# Varying a helical minibinder against a peptidase A2 domain

The target is a peptidase A2 domain-containing protein from Bacillota, and the sequence used here may represent a single domain of it. The site spans a helix bearing nonpolar side chains, strands with many polar and charged residues, and the neighboring loops. A 63-residue minibinder lies against this surface with two helices.

Target sequence: MRQFTLNMNIKYQRPIVELKSWHNFEALLDTGAFFPVWTVDETILEMLGGTFLRKDITFSGFGGRTKGNLYKLQSMVIGDLIFPNTHIIACKDLQDVPFQLILSATMFQNLIYEIDDKNHRFNVTIPDDESNVRNLRIEDANGRLHILCHSA

Starting binder sequence: SNHPGLSPEEKERLKEEYNRQQRQLNRQFKREMAAAKGKAEKIAIFERIQAMKEQARKDYYAA

All structures and outcomes are computed rather than measured, reflecting how a predictive model rates each variant's interface. Every mutation is in the binder, and each mutant is made from and compared with the working design, the best variant up to that point.

## Lys30Leu and Glu54Thr

Binder Lys30, in the first helix, hydrogen-bonds to target Thr39 and the backbone of Phe99, and rests against target Val97 and Pro98. Binder Glu54, in the second helix, only grazes target Asn24. With leucine and threonine in their places, the mutant underperforms the starting design in silico. No reliable binding arrangement is predicted. Leucine cannot supply lysine's side-chain hydrogen bonds, a plausible cause, although this pair alone cannot separate the two mutations.

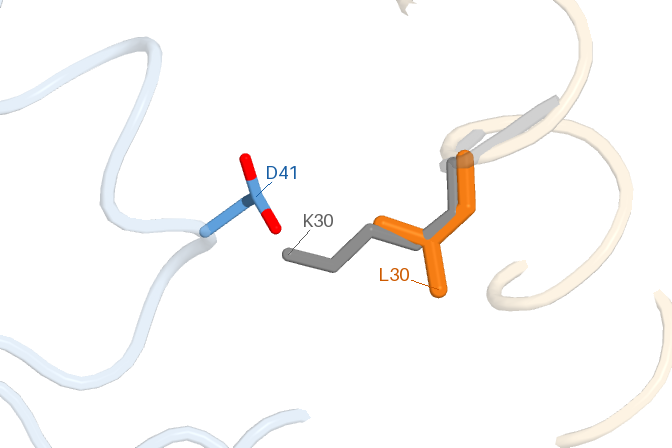
Lys30Leu near target Asp41, with the old binder superimposed on the new pose, the old side chain in gray, the new one in orange and the target in blue. Only one of the repeated predictions is pictured each time, with dashes for its possible hydrogen bonds; the description keeps to bonds found in a majority of the models.

## Asn19Val

Valine replaces an amide in the first helix that hydrogen-bonds to target Asn7 and Asn9. In silico, the mutant matches the working design and is not kept. Val19 leans on target Asn9 and Lys11, while binder Tyr61 gains a hydrogen bond to target Asn7. These contacts may offset the lost ones.

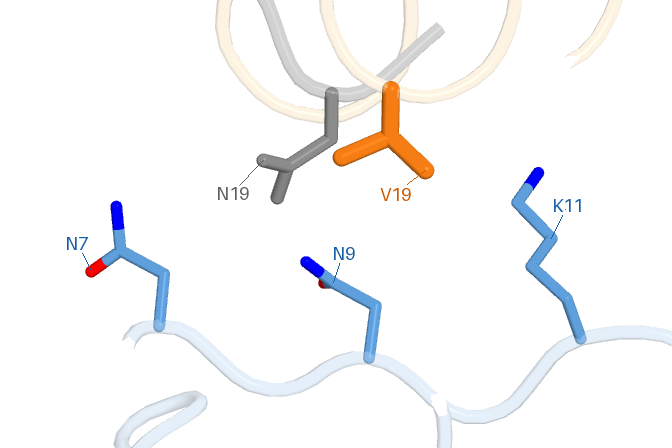
Asn19Val beside target Asn7, Asn9 and Lys11.

## Lys39Leu

Binder Lys39, in the second helix, lies against target Thr43. Leucine here performs about equally in silico, so lysine stays. The binder adopts a different pose in which Leu39 meets target Met47, apparently exchanging one arrangement for another of similar merit.

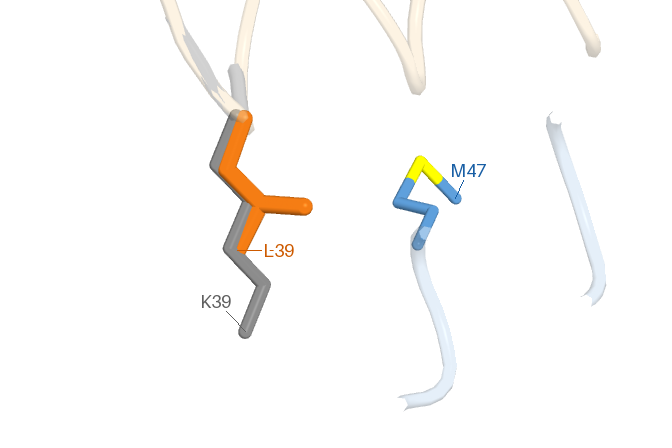
Lys39Leu and target Met47, with the old binder overlaid on the new pose.

## Lys30Trp and Arg57Glu

This pair alters binder Lys30, which reaches target Thr39 and the loop from Val97 to Phe99, and binder Arg57, which hydrogen-bonds to target Asn24. The mutant underperforms in silico, and its placement on the target is uncertain. A bulky indole may fit poorly where a slender amine reaches backbone oxygens, but the charge reversal at position 57 could also contribute.

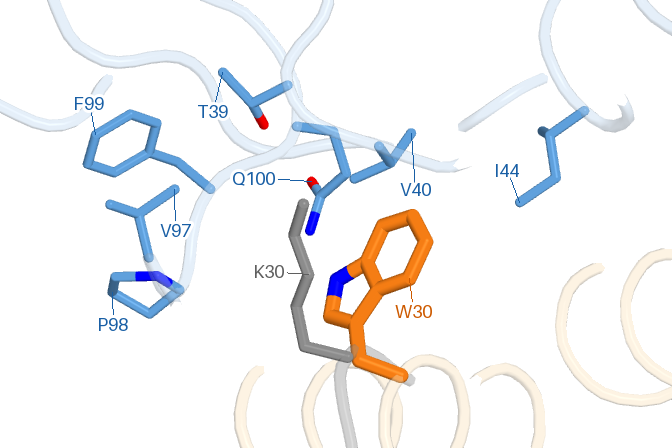
Lys30Trp among target Thr39, Val40, Ile44 and the loop from Val97 to Gln100.

## Phe46Ile

The ring of binder Phe46 extends from the second helix onto a hydrophobic patch formed by target Phe25, Ile44, Met47 and Leu48. Substituting isoleucine gives a mutant that underperforms by a wide margin in silico. The model finds no dependable pose. Hydrophobicity alone seems insufficient here, perhaps because a side chain branched near the backbone fits differently from a flat ring.

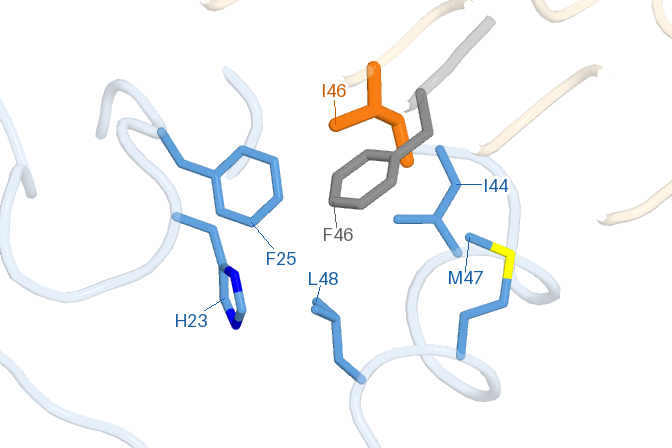
Phe46Ile facing target Phe25, Ile44, Met47 and Leu48.

## Phe46Asn

The same ring, on the same target patch, now gives way to a small polar amide. This mutant is on a par with the working design in silico, and phenylalanine is retained. Asn46 touches only target Ile44, but binder Lys30 gains contact with target Val40, and binder Glu54 hydrogen-bonds to target Asn24. These additions may compensate, though the contacts do not fully explain why asparagine is tolerated when isoleucine is not.

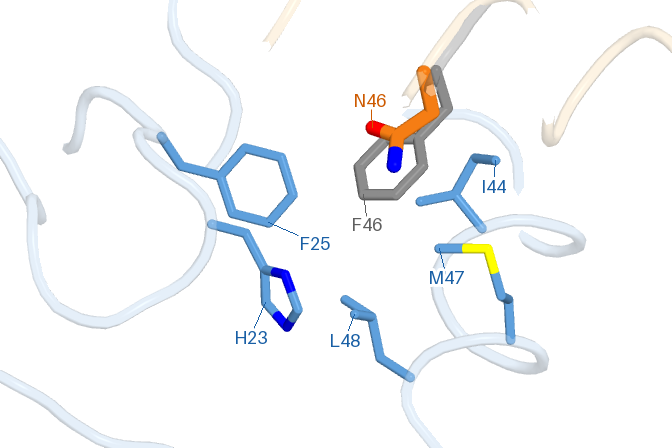
Phe46Asn with target His23, Phe25, Ile44, Met47 and Leu48.

## Asn26Tyr and Ile43Leu

Binder Asn26, in the first helix, hydrogen-bonds to target Glu26, and binder Ile43, in the second, sits against target Met47. Changed together to tyrosine and leucine, they yield a mutant that underperforms in silico. With no trustworthy pose to inspect, crowding by the tyrosine and altered packing by the leucine both remain possible.

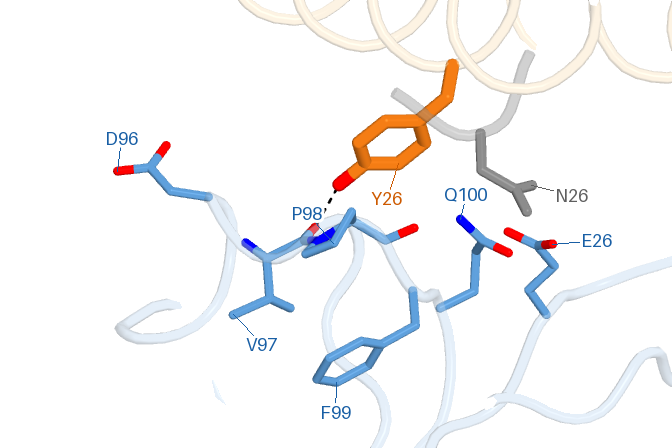
Asn26Tyr near target Glu26 and the loop from Asp96 to Gln100.

## Lys39Arg and Lys53Ala

Both lysines belong to the binder's second helix: Lys39 contacts target Thr43, and Lys53 hydrogen-bonds to the backbone of target Asn24. The double mutant holds level in silico, leaving the starting sequence as the working design. Arg39 keeps its contact and adds a salt bridge to target Glu46, whereas Ala53 has no consistent partner. A gain and a loss may be cancelling.

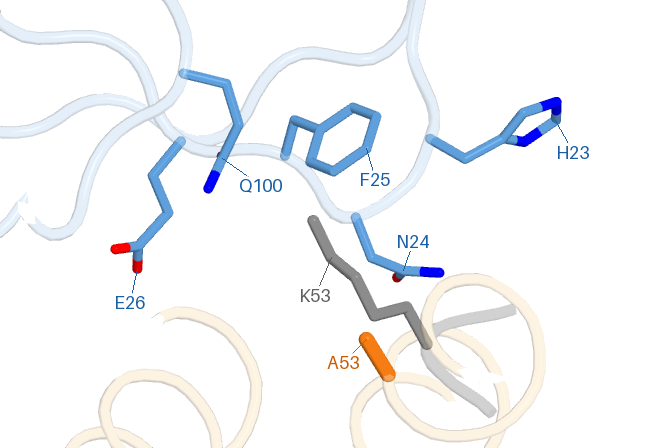
Lys53Ala beside target Asn24, Glu26 and Gln100.

## Lys15Leu

Binder Lys15, in the first helix, hydrogen-bonds to the backbone of target Asn119 and touches target His120, with the positive charge of target Arg121 nearby. The leucine mutant outperforms the working design in silico and takes its place. Leu15 nestles against target Asn9 and His120. Elsewhere, binder Asn19 gains a hydrogen bond to target Lys11, and binder Asn26 engages target Pro98 and Gln100. Leucine probably helps by preserving nonpolar contact while removing charge repulsion.

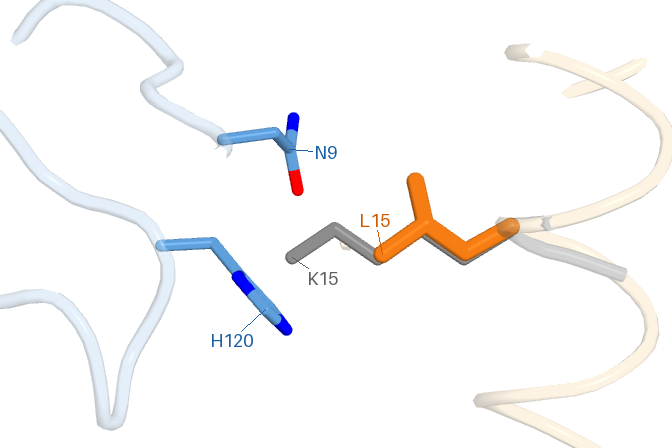
Lys15Leu with target Asn9 and His120, the old binder superimposed on the new pose.

## Glu54Gln and Tyr61Asn

In the new working design, binder Glu54 skims target Asn24, while Tyr61, near the end of the second helix, hydrogen-bonds to target Asn7 and Glu18. Converting both to amides makes little difference in silico, and neither is kept. Gln54 remains peripheral and Asn61 makes no lasting contact. A hydrogen bond gained between binder Asn19 and target Asn9 may cover the loss.

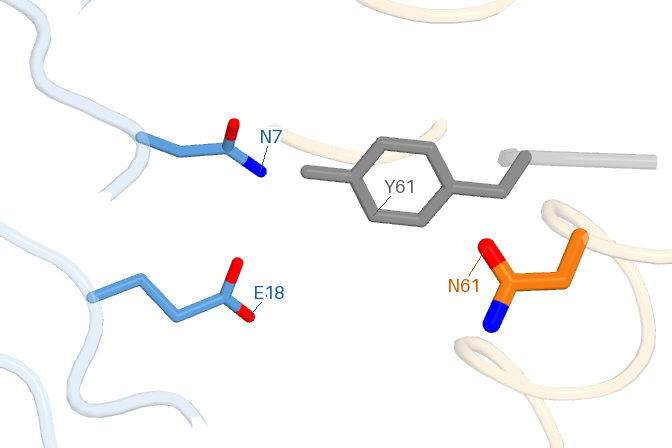
Tyr61Asn near target Asn7 and Glu18.

## Ile43Val and Phe46Tyr

Binder Ile43 touches target Met47, and binder Phe46 covers target Phe25, Ile44 and Met47. Shortening the first and adding a hydroxyl to the second produces a mutant that underperforms in silico. Both residues keep those partners, and Tyr46 even adds a hydrogen bond to target His23, so the contacts offer no clear explanation.

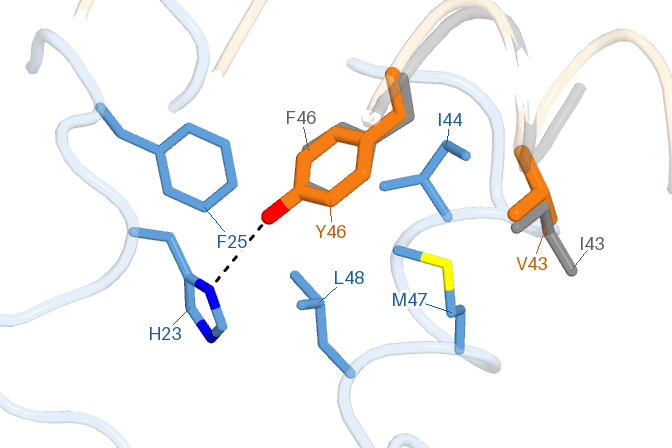
Phe46Tyr and Ile43Val against target His23, Phe25, Ile44 and Met47.

## Ile43Met and Phe46Met

The same two binder residues, which meet the target's hydrophobic patch around Met47, both become methionine. In silico, this mutant underperforms severely. It cannot be placed with confidence. Flexible chains may define the packing surface less well than the original pair, but the effect cannot be assigned to either position.

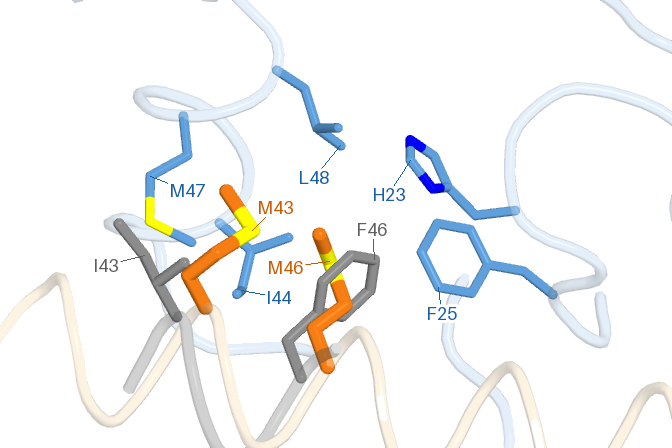
Phe46Met and Ile43Met beside target Phe25, Ile44, Met47 and Leu48.

## Arg23Asp and Gln50Asn

Binder Arg23, in the first helix, rests on target Tyr12. Binder Gln50, in the second, hydrogen-bonds to the backbone of target His23 and touches target Phe25. The mutant roughly equals the working design in silico and is set aside. Asp23 adds a hydrogen bond to target Tyr12, while Asn50 touches target His23 without bonding to it, and binder Asn19 loses its bond to target Lys11. These polar exchanges appear to balance.

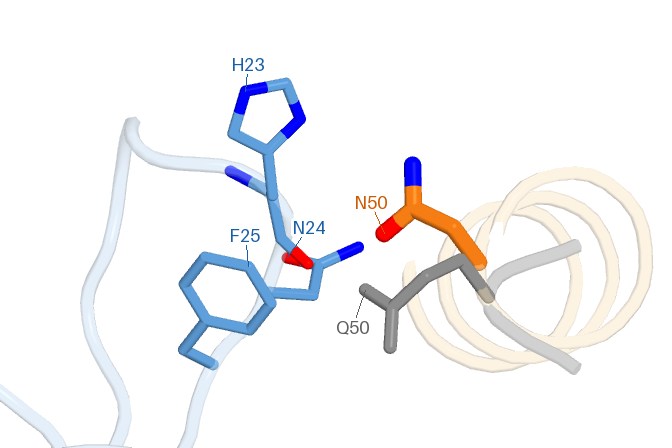
Gln50Asn alongside target His23, Asn24 and Phe25.

## Phe29Leu and Tyr61Glu

Binder Phe29, in the first helix, lies on target Val40, and binder Tyr61 hydrogen-bonds to target Asn7 and Glu18. The mutant carrying leucine and glutamate outperforms the working design in silico, and both mutations join Lys15Leu. Glu61 forms a salt bridge with target Lys20, whereas Leu29 merely brushes target Gln100. Binder Lys30 now contacts target Val40, and binder Lys53 hydrogen-bonds to target Gln100. The new charge pair, the rearrangement around the smaller leucine, or both could be responsible, even though binder Arg57 also comes near the like-charged target Lys20.

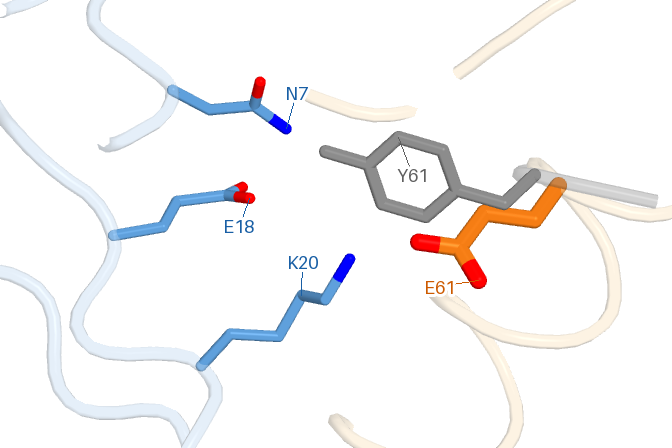
Tyr61Glu with target Asn7, Glu18 and Lys20.

## Glu54Thr

Binder Glu54, still in marginal contact with target Asn24, now becomes threonine on its own. Performance in silico is essentially unchanged, and glutamate stays. Thr54 is just as peripheral. This suggests that Lys30Leu caused the first mutant's decline, although the surrounding sequence has since changed.

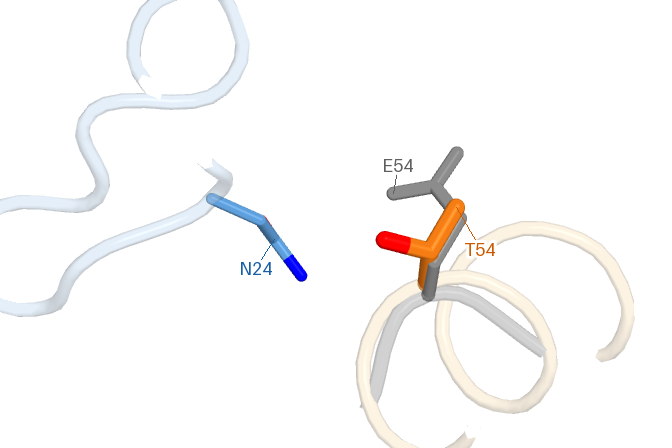
Glu54Thr next to target Asn24.

## Tyr18Arg and Glu54Tyr

Binder Tyr18, in the first helix, lies against target Glu18 and hydrogen-bonds to it, while binder Glu54 hardly reaches target Asn24. With arginine and tyrosine at these positions, the mutant greatly underperforms in silico. Arg18 makes a salt bridge with target Glu18, and Tyr54 stays at the margin. However, binder Lys30 loses contact with target Val40 and its hydrogen bonds to the backbones of target Leu94 and Val97, gaining one to the backbone of target Thr39. That distant disturbance, or the loss of the Tyr18 ring, may outweigh the salt bridge.

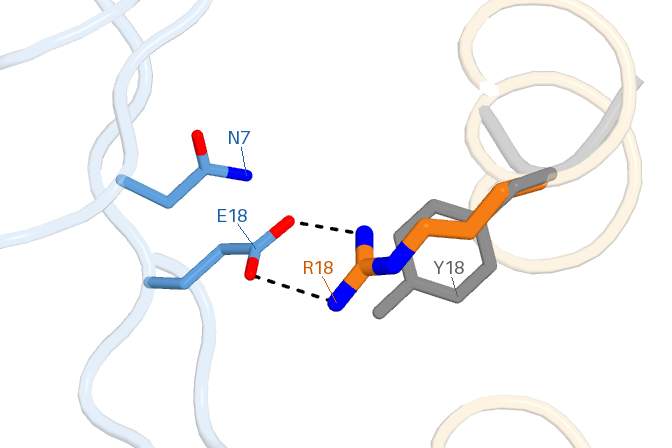
Tyr18Arg near target Asn7 and Glu18.

## Gln22Met and Met33Leu

In the binder's first helix, Gln22 makes only glancing contact with target Lys11, Asn24 and Glu26, while Met33 presses on target Asp41 and Ile44. The double mutant outperforms the working design in silico, and both mutations are kept. Met22 and Leu33 have the same partners as their predecessors, so the contacts leave the gain unexplained. A subtly better nonpolar fit at either position is possible.

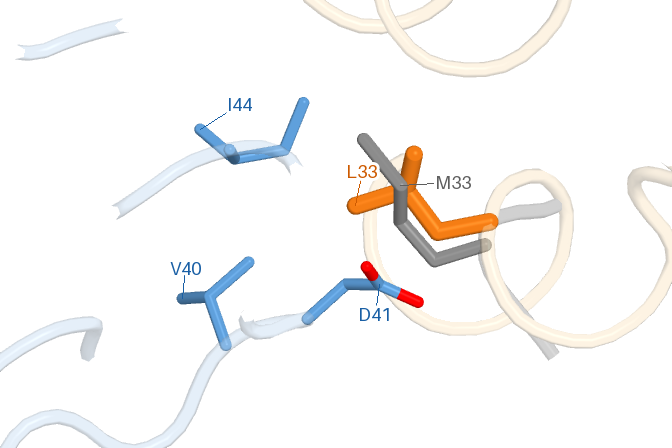
Met33Leu beside target Val40, Asp41 and Ile44.

## The resulting design

The best design carries Lys15Leu, Gln22Met, Phe29Leu, Met33Leu and Tyr61Glu. It far outperforms the starting design in silico, and its interface is predicted with confidence.

Final binder sequence: SNHPGLSPEEKERLLEEYNRQMRQLNRQLKRELAAAKGKAEKIAIFERIQAMKEQARKDYEAA

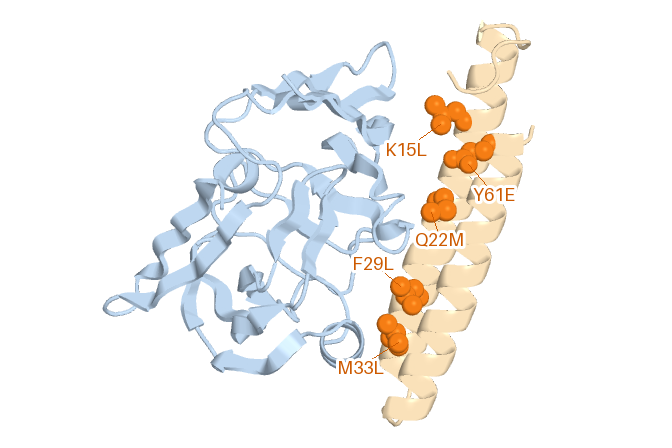
The whole final complex, with the target in pale blue, the binder in pale orange and the side chains that differ from the start as orange spheres.

## What this target wants from a binder

The predictions favor an interface built around binder Lys30, whose long chain and terminal amine reach target Thr39 and nearby loop backbone, and binder Ile43 and Phe46, which cover the target's hydrophobic patch. Phenylalanine is the safest choice at position 46: asparagine is tolerated, but isoleucine fares very poorly. Every mutant altering position 30 or 43 underperforms, although each carries a second mutation.

Around these positions, the best-supported preference is for leucine at binder position 15, against target Asn9 and His120, in place of a positive charge near target Arg121. The predictions also favor keeping binder Tyr18 and Asn26 as hydrogen-bond partners for target Glu18 and Glu26. Binder Glu61, opposite target Lys20, is favored together with Leu29, and binder Met22 together with Leu33, with the evidence applying to each pair as a whole.

Binder positions 19, 23, 39, 50, 53 and 54 accept at least some substitutions with little predicted effect. The changes to avoid are nonpolar replacements for Lys30 and seemingly conservative swaps at positions 43 and 46. An added hydrogen bond or salt bridge does not ensure stronger predicted binding, so each should be judged alongside what happens across the rest of the interface.